Mutating a nanobody against the glycine cleavage system H protein

The target was the glycine cleavage system H protein from the Cyanobacteriota/Melainabacteria group: MAKAEDYGIPEGTKFLDTHEYILFDEDSEVALVGISHYAAEQLGDIVYVELPDVGEQFEQGDTFGTIESVKAASDLYMPVSGTITAVNHILEEEPELVNDSCYTDGWMLEITVNKAKQLDDLMDGEGYIEYVEKAAV

The starting nanobody, numbered sequentially rather than by an antibody scheme, was: QVQLVETGGGLVQPGGSLRLSCAASGFIFSYFSVGWARQVPGKGLEWVSRIALDGSATYQDSVKGRFTISRDNAKSTVYLQMNSLKPEDTAVYYCAKPLFEDFKLKTLWGQGTQVTVSS

Predicted starting complex, target first:
């Protein structure tokens, strides 16, 4: 069985079926949000990311922004309820970081998690790999 | 090597003010928020305030209007101005930021500075 780390997925990452990820750190009580490597590959070259402002609040499943590639545009959905504490503004100048380093320099939001039990609704890395592999033809 | 170093704690009477400083060394400020947490005697750790690179800030409800977080990116320093201090603000205050390293999200903590509000 393939492990999540073999796909470059950070330890403890959870996923929506719409391909947004969340990586929660209990010590800082914040999480990072972005899109998976698979989603970035499917979109192609990312040219624009529209992100919210610090202090905005979102519920699980709310649209928080948009992402545009040379091929497509898509809404971005919040994995869990949270309040924005930081936004990766370098993506305004270097949106290709989403393609190049989606889990690291290509992160999109830092949030405080308002309802941590909602993490249980999400796929872990191994479940996400299985989900993506079954979706591929 | 990377460090966060807090200064500015002390003993103050209720209604007084203190200004905490958090100096960063060994790294360029990341795009992640930098914040202040406090360890209240007999309780767990609680987050007080966070500030993003662009200066946008968030505060816990109990300190809104009394505390102001700010940053000087040229000096790699974050400040917490604490006004109208109350005995319940007594705590060890830690500066901290998220740190992404080796595919893990971690926290970089300072050593802490004691704030005591007592008459």
């Amino acid at each position: 069985m393939a492990k999540a780390e073999d796909y470059g997925i950070p330890e403890g990452t959870k996923f929506l079926d719409t391909h947004e990820y969340i990586l929660f750190d209990e010590d800082s009580e914040v999480a990072l949000v972005g899109i998976s490597h698979y989603a970035a590959e499917q979109l192609g070259d990312i040219v624009y990311v529209e992100l919210p402002d610090v202090g905005e609040q979102f519920e699980q499943g709310d649209t928080f922004g948009t992402i545009e590639s040379v091929k497509a545009a898509s809404d971005l959905y919040m994995p869990v309820s949270g309040t924005i504490t930081a936004v990766n503004h370098i993506l305004e100048e270097e949106p290709e970081l989403v393609n190049d380093s989606c889990y690291t320099d290509g992160w999109m939001l830092e949030i405080t998690v308002n309802k941590a039990k909602q993490l249980d609704d999400l796929m872990d890395g191994e479940g996400y790999i299985e989900y993506v592999e079954k979706a591929a033809v | 090597q990377v460090q966060l170093v807090e200064t500015g704690g002390g003993l103050v009477q209720p209604g007084g003010s203190l200004r905490l400083s958090c100096a960063a060394s060994g790294f360029i400020f990341s795009y992640f928020s930098v914040g202040w947490a406090r360890q209240v005697p007999g309780k767990g750790l609680e987050w007080v305030s966070r500030i993003a690179l662009d200066g946008s800030a968030t505060y816990q409800d109990s300190v809104k209007g009394r505390f102001t977080i700010s940053r000087d990116n040229a000096k790699s320093t974050v400040y917490l101005q604490m006004n109208s201090l109350k005995p319940e603000d007594t705590a060890v205050y830690y500066c901290a930021k998220p740190l992404f390293e080796d595919f893990k999200l971690k926290t970089l903590w300072g050593q802490g500075t004691q704030v005591t509000v007592s008459s």

All structures and binding outcomes here were computed, and none was checked by experiment.

1. The R50Q, F100Y variant, set against the starting design, was predicted to be a far weaker binder. In CDR2, R50 had hydrogen-bonded to the backbone of target S28 and lain against target V30 and T85, while F100 in CDR3 had touched target P10, L23 and T104. The variant could not be placed reliably on the target. Glutamine may have been too short to replace arginine, but the two mutations were not separated.

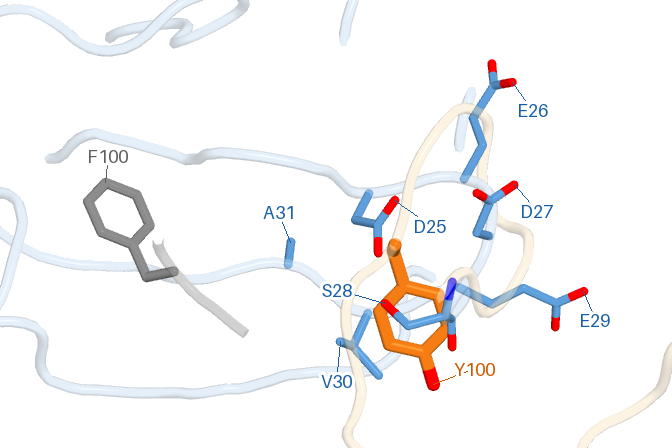
F100Y overlaid on the earlier pose, with the old side chain gray, the new one orange and target residues D25 through A31 blue. These views use one predicted model apiece and draw its polar contacts as dashes; a bond that most other predictions lack is treated as absent in the text.

2. F100L was compared with the starting design, and its predicted binding was judged better. Leucine kept the contact with target T104 but gave up target P10 and L23. Lost contacts do not explain a gain, though a smaller hydrophobic side chain may have sat more comfortably in the loop. This variant became the working design.

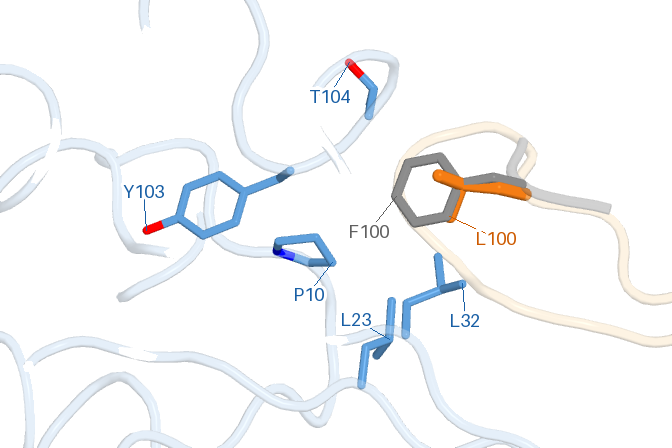
F100L beside target P10, L23 and T104.

3. Predicted binding after T107A was far worse than that of the working design. This CDR3 threonine had hydrogen-bonded to target D25 and the backbone of target S28, while also resting against S28. Alanine has no hydroxyl, and no dependable complex emerged. Since nothing else changed, those polar contacts were probably an important anchor.

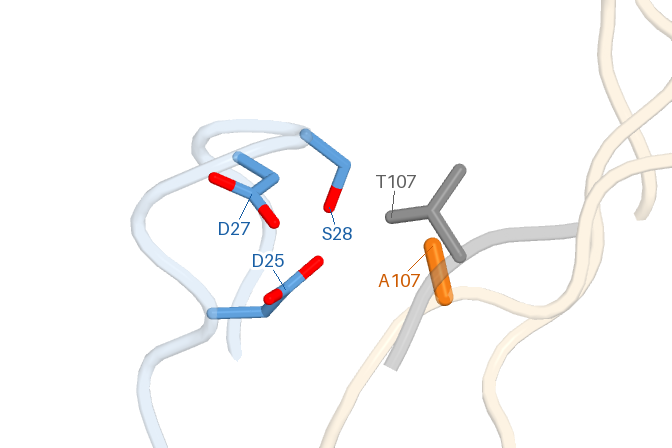
T107A near target D25, D27 and S28.

4. With F32Y, L100F and F103Y in place, predicted binding fell sharply. F32 in CDR1 had sat against target L32 and W107. F103 in CDR3 had touched target P10 and T104 and shared a backbone hydrogen bond with target E11. The variant's placement was uncertain. The added hydroxyls may have suited these largely nonpolar contacts poorly, but the trial also reversed the helpful F100L.

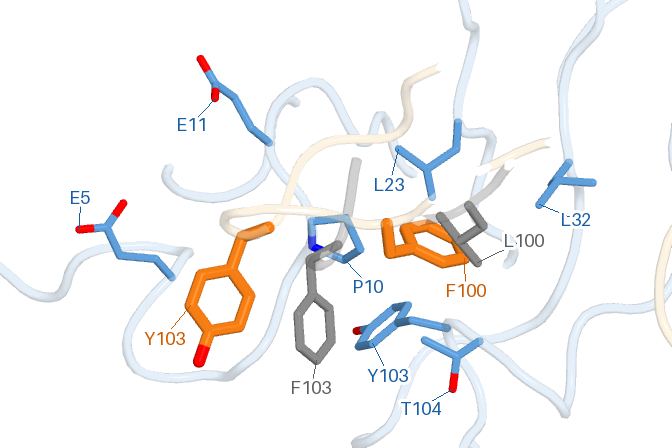
F103Y and L100F with target P10, E11, L23 and T104.

5. The S33Q, F103I variant was modelled as a much weaker binder than the working design. S33 in CDR1 had hydrogen-bonded to target E110 through both its backbone and its hydroxyl. A longer glutamine could have upset that close arrangement, and a branched isoleucine could have disturbed the backbone pairing with target E11. Without a trustworthy pose, neither idea could be confirmed.

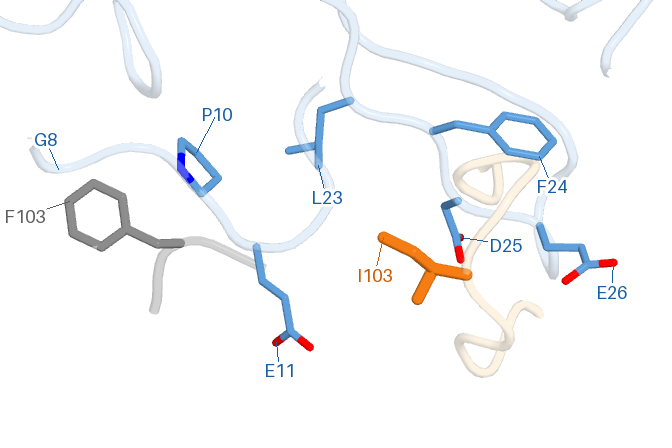
F103I overlaid on the earlier pose, near target G8, P10 and E11.

6. The S33D, A52R, S56R variant was weighed against the working design, and its computed binding was judged far worse. Aspartate at 33 would have put a negative charge beside target E110. In CDR2, the small A52 and S56 had rested on target A86 and V54 respectively, where arginines may have been too bulky. Repulsion or crowding could explain why no convincing complex formed.

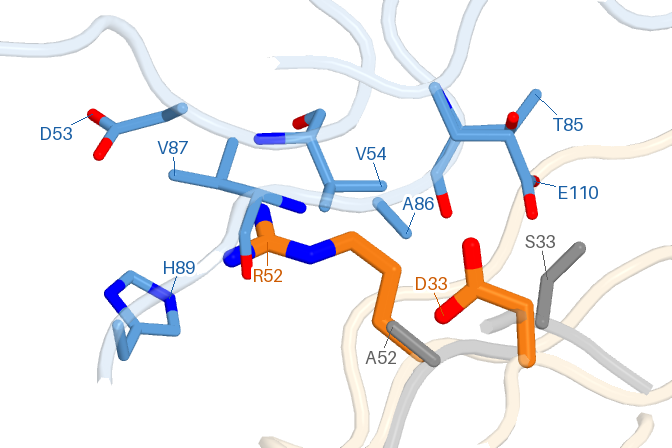
A52R and S33D overlaid on the earlier pose, with target V54, T85, A86 and E110.

7. Predicted binding after F29S, Y31S and F32L, all in CDR1, was far better than that of the working design. Position 29 had no lasting target contact before or after. Y31 had leaned on target I90 and W107, whereas S31 only grazed target A86, N88 and W107. The new leucine kept the contacts with target L32 and W107, and the binder's framework W109 gained one with target D27. Shedding aromatic bulk may have let the nanobody seat better, although no single mutation could be credited. All three were carried forward.

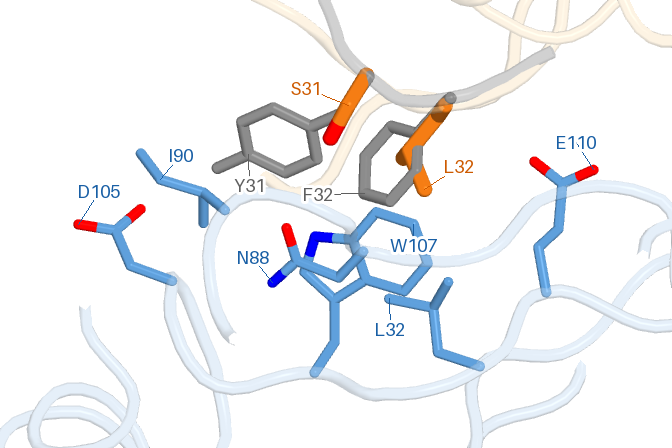
F32L and Y31S beside target L32, N88, I90 and W107.

8. With L32W and P98K in place, computed binding dropped steeply. Binder L32 had fitted against target L32 and W107, and P98 in CDR3 against target V30. Tryptophan may have overfilled the first site, while lysine brought charge to a nonpolar contact and removed proline's restraint on the loop. No reliable pose was available to tell these effects apart.

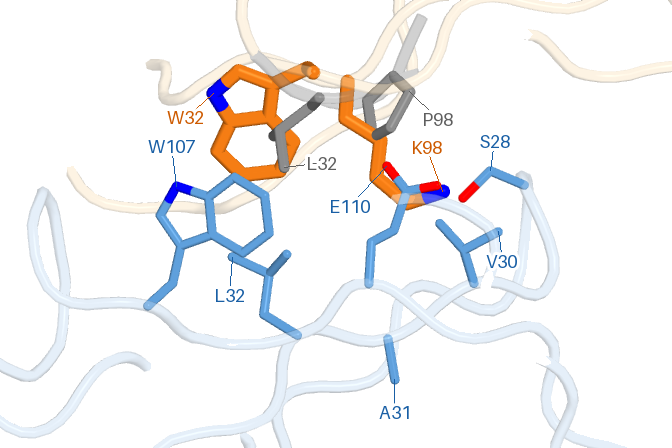
L32W and P98K overlaid on the earlier pose, with target V30, L32 and W107.

9. The A57M, K104R, T107F variant, set against the working design, was predicted to bind far more weakly. A57 in CDR2 had only brushed target V54, and K104 in CDR3 had formed a salt bridge with target E11. Arginine preserved that charge, but phenylalanine could not supply the hydroxyl of T107. Given trial 3, T107F was the likeliest reason the variant found no clear binding position.

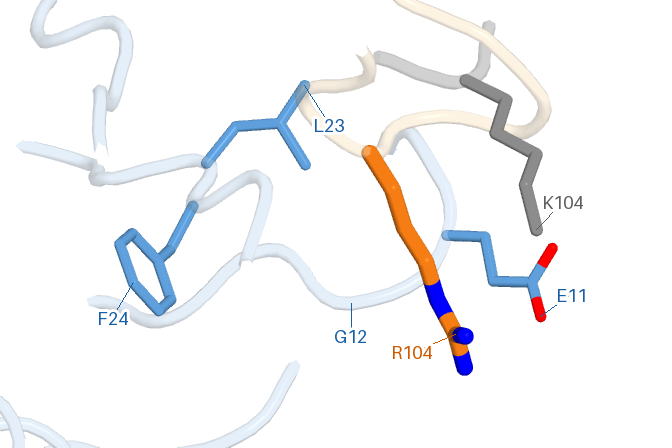
K104R overlaid on the earlier pose, near target E11, G12, L23 and F24.

10. S56V with T107D was compared with the working design, and its modelled binding was judged much worse. Valine was chemically a reasonable neighbour for target V54, which S56 had touched. Aspartate at 107, however, replaced a hydrogen-bond donor with a negative charge next to target D25, in a stretch that also holds D27 and E29. The pose was unresolved, so repulsion remained an inference.

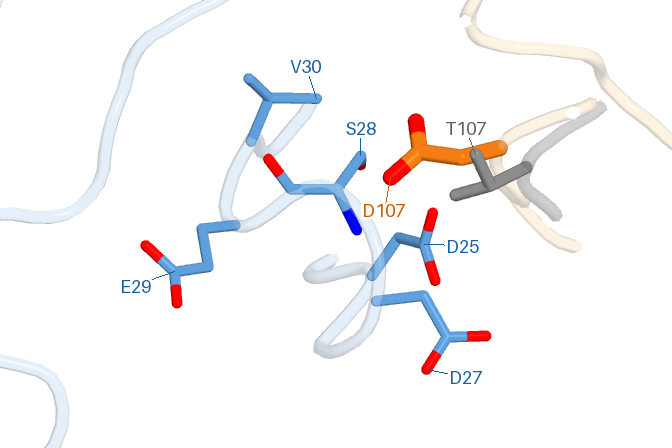
T107D overlaid on the earlier pose, with target D25, D27, S28 and E29.

11. Expected binding after S33R, L100R and L105D was far below that of the working design. L105 in CDR3 had nestled against target L23, D25 and L32, so aspartate would have faced both hydrophobic side chains and a like charge. The arginines replaced the serine bonded to target E110 and the leucine touching target T104. Any of the three could have accounted for the lack of a credible complex.

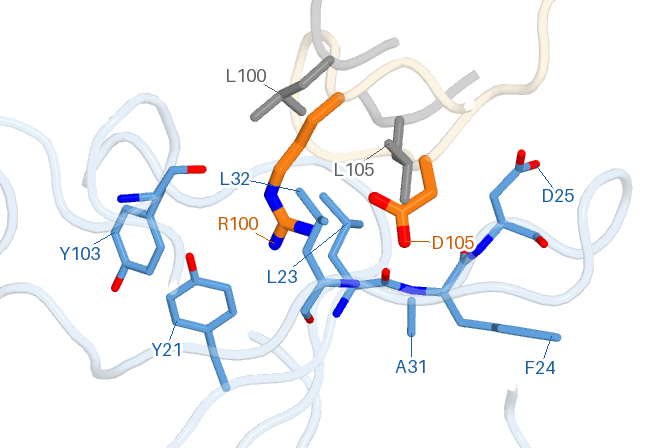
L100R and L105D overlaid on the earlier pose, near target L23, D25 and L32.

12. With L53T in place, predicted binding stayed about level. Neither leucine nor threonine at this CDR2 position made a persistent contact with the target, which probably explained the indifference. The working design kept L53.

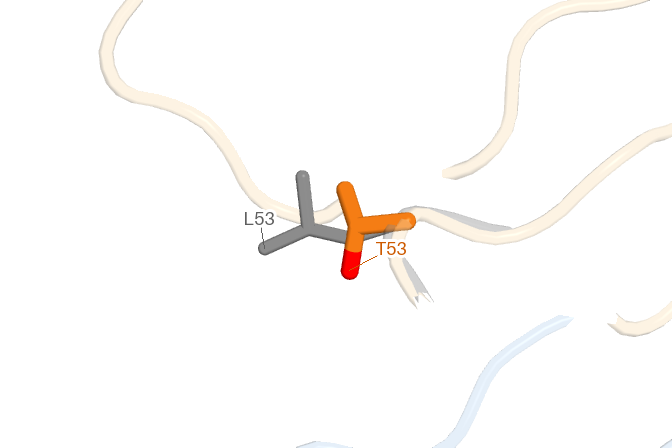
L53T, with no target residue close enough to be drawn.

13. The L32V, L100F, T107N variant was computed to be a far weaker binder than the working design. Valine had less reach toward target L32 and W107, and L100F undid an earlier gain. Asparagine can form hydrogen bonds, but perhaps not with the geometry that threonine had offered target D25 and S28. The variant had no well-defined pose, and the blame could not be divided.

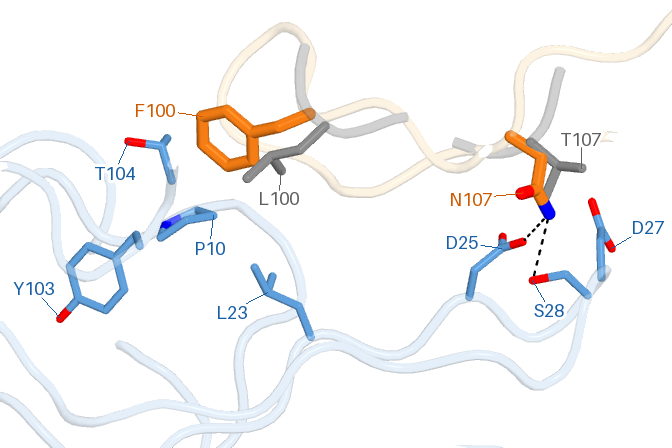
L100F and T107N with target P10, L23, D25, S28 and T104.

14. The D54F, S56V, T107R variant was assessed against the working design, and its predicted binding was judged far worse. D54 in CDR2 had hydrogen-bonded to target H89, which a phenylalanine side chain could not do in the same way. Arginine at 107 complemented the acidic stretch around target D25 in charge but was probably too long for the threonine site. The complex was too uncertain to show new contacts.

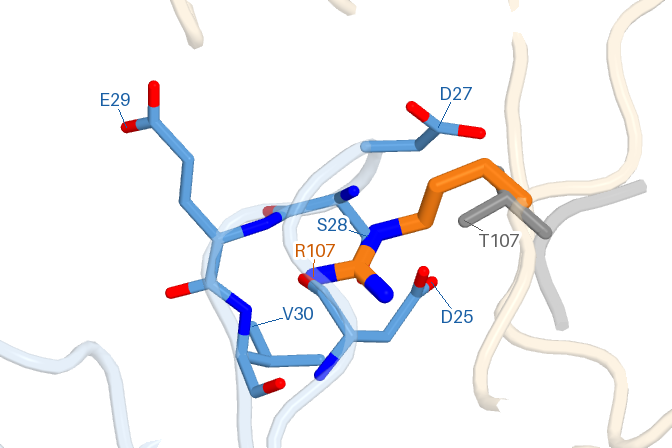
T107R overlaid on the earlier pose, beside target D25, D27, S28 and E29.

15. Modelled binding after D54N and F103N was better than that of the working design. N54 kept the hydrogen bond to target H89. N103 kept the backbone pairing with target E11 and lay against target P10, whereas F103 had most recently touched target G8. Removing a negative charge near an acidic target may have helped, as may dropping an unneeded ring, but neither was tested alone. Both mutations joined the working design.

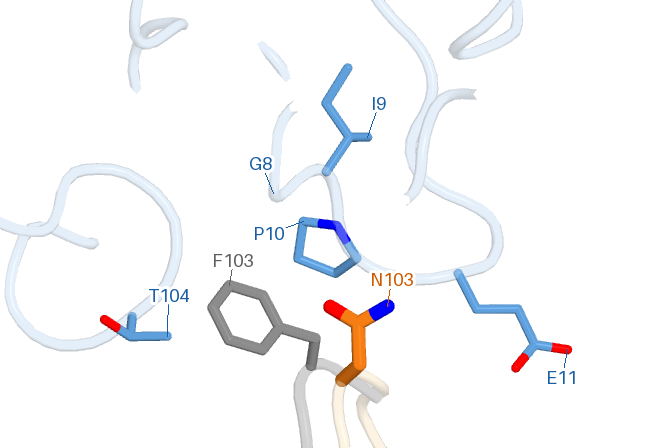
F103N near target G8, P10 and E11.

16. With L32F and L53T in place, predicted binding fell. F32 touched target E110 as well as target L32 and W107, and T53 made a backbone hydrogen bond with target T85 and met target A86. Binder W47, A52 and N54 also gained contacts. However, R50 came away from target T85, S56 left target V54, and N103 lost its backbone bond to target E11. Because L53T had been neutral in an earlier background, the larger ring was the likelier cause, perhaps by shifting the whole nanobody.

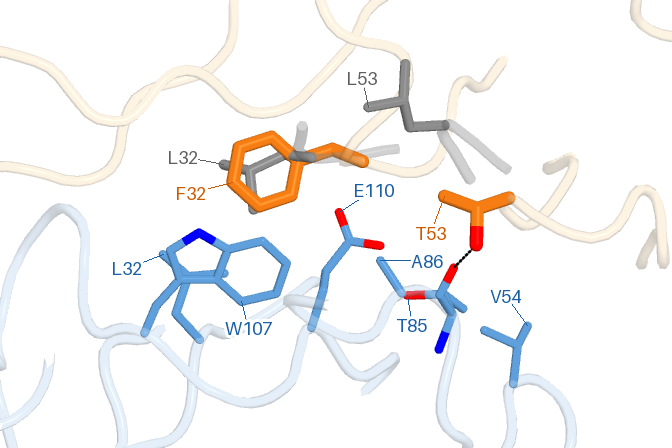
L32F and L53T with target L32, T85, A86, W107 and E110.

17. The L53T, P98A, L100F variant, set against the working design, was predicted to be a weaker binder. T53 made no lasting contact, and A98 only skimmed target S28, V30 and E110, where proline had sat against V30. F100 regained target P10 and L23, and binder L32 picked up target E110. Trial 2 had already favored leucine at 100 despite the ring's wider reach, and losing proline may have added to the cost.

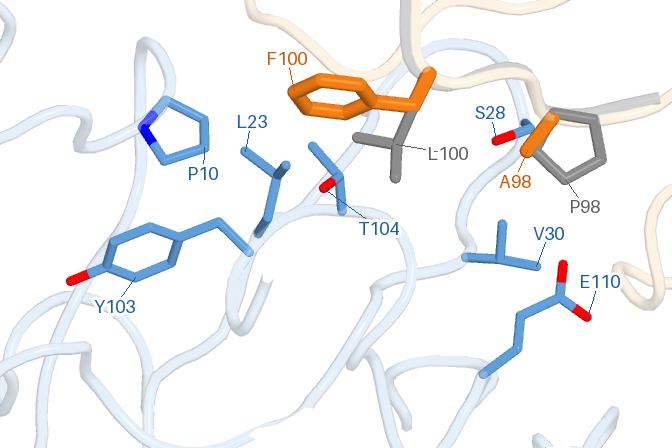
L100F and P98A beside target P10, L23, V30 and T104.

The best design overall came from trial 15 and carried F29S, Y31S, F32L, D54N, F100L and F103N. It was predicted to bind far better than the start, with a confidently modelled interface.

Its sequence was: QVQLVETGGGLVQPGGSLRLSCAASGFISSSLSVGWARQVPGKGLEWVSRIALNGSATYQDSVKGRFTISRDNAKSTVYLQMNSLKPEDTAVYYCAKPLLEDNKLKTLWGQGTQVTVSS

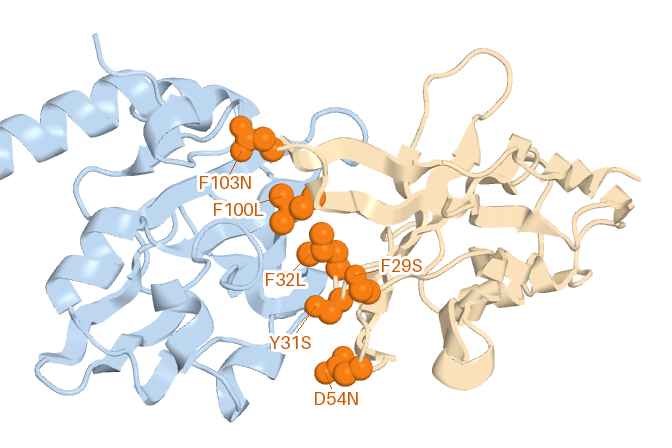
The whole final complex, with the target pale blue, the binder pale orange and side chains that differ from the start as orange spheres.

The predictions favored a binder with compact polar anchors. The clearest was T107, bonded to target D25 and S28: every variant that replaced it fared far worse, although only alanine was tested alone. S33 held target E110, N54 held target H89, and the backbone of N103 paired with target E11, with K104 alongside. The longer R50 reached the backbone of target S28, and framework W47 and W109 lay against target D27 to E29.

Around those anchors, the predictions favored modestly sized hydrophobic side chains: leucine at 32 against target L32 and W107, leucine at 100 against target T104, L105 against target L23 and L32, and P98 against target V30. Small residues remained at 52 and 56, facing target A86 and V54.

They disfavored aromatic rings at binder positions 32 and 100, new acidic residues facing target D25 or E110, and long charged side chains at small or nonpolar sites, though most of that evidence came from combined mutations. Extra contacts alone were a poor guide, since every predicted improvement included trading an aromatic residue for a smaller one while the hydrogen-bond anchors stayed in place.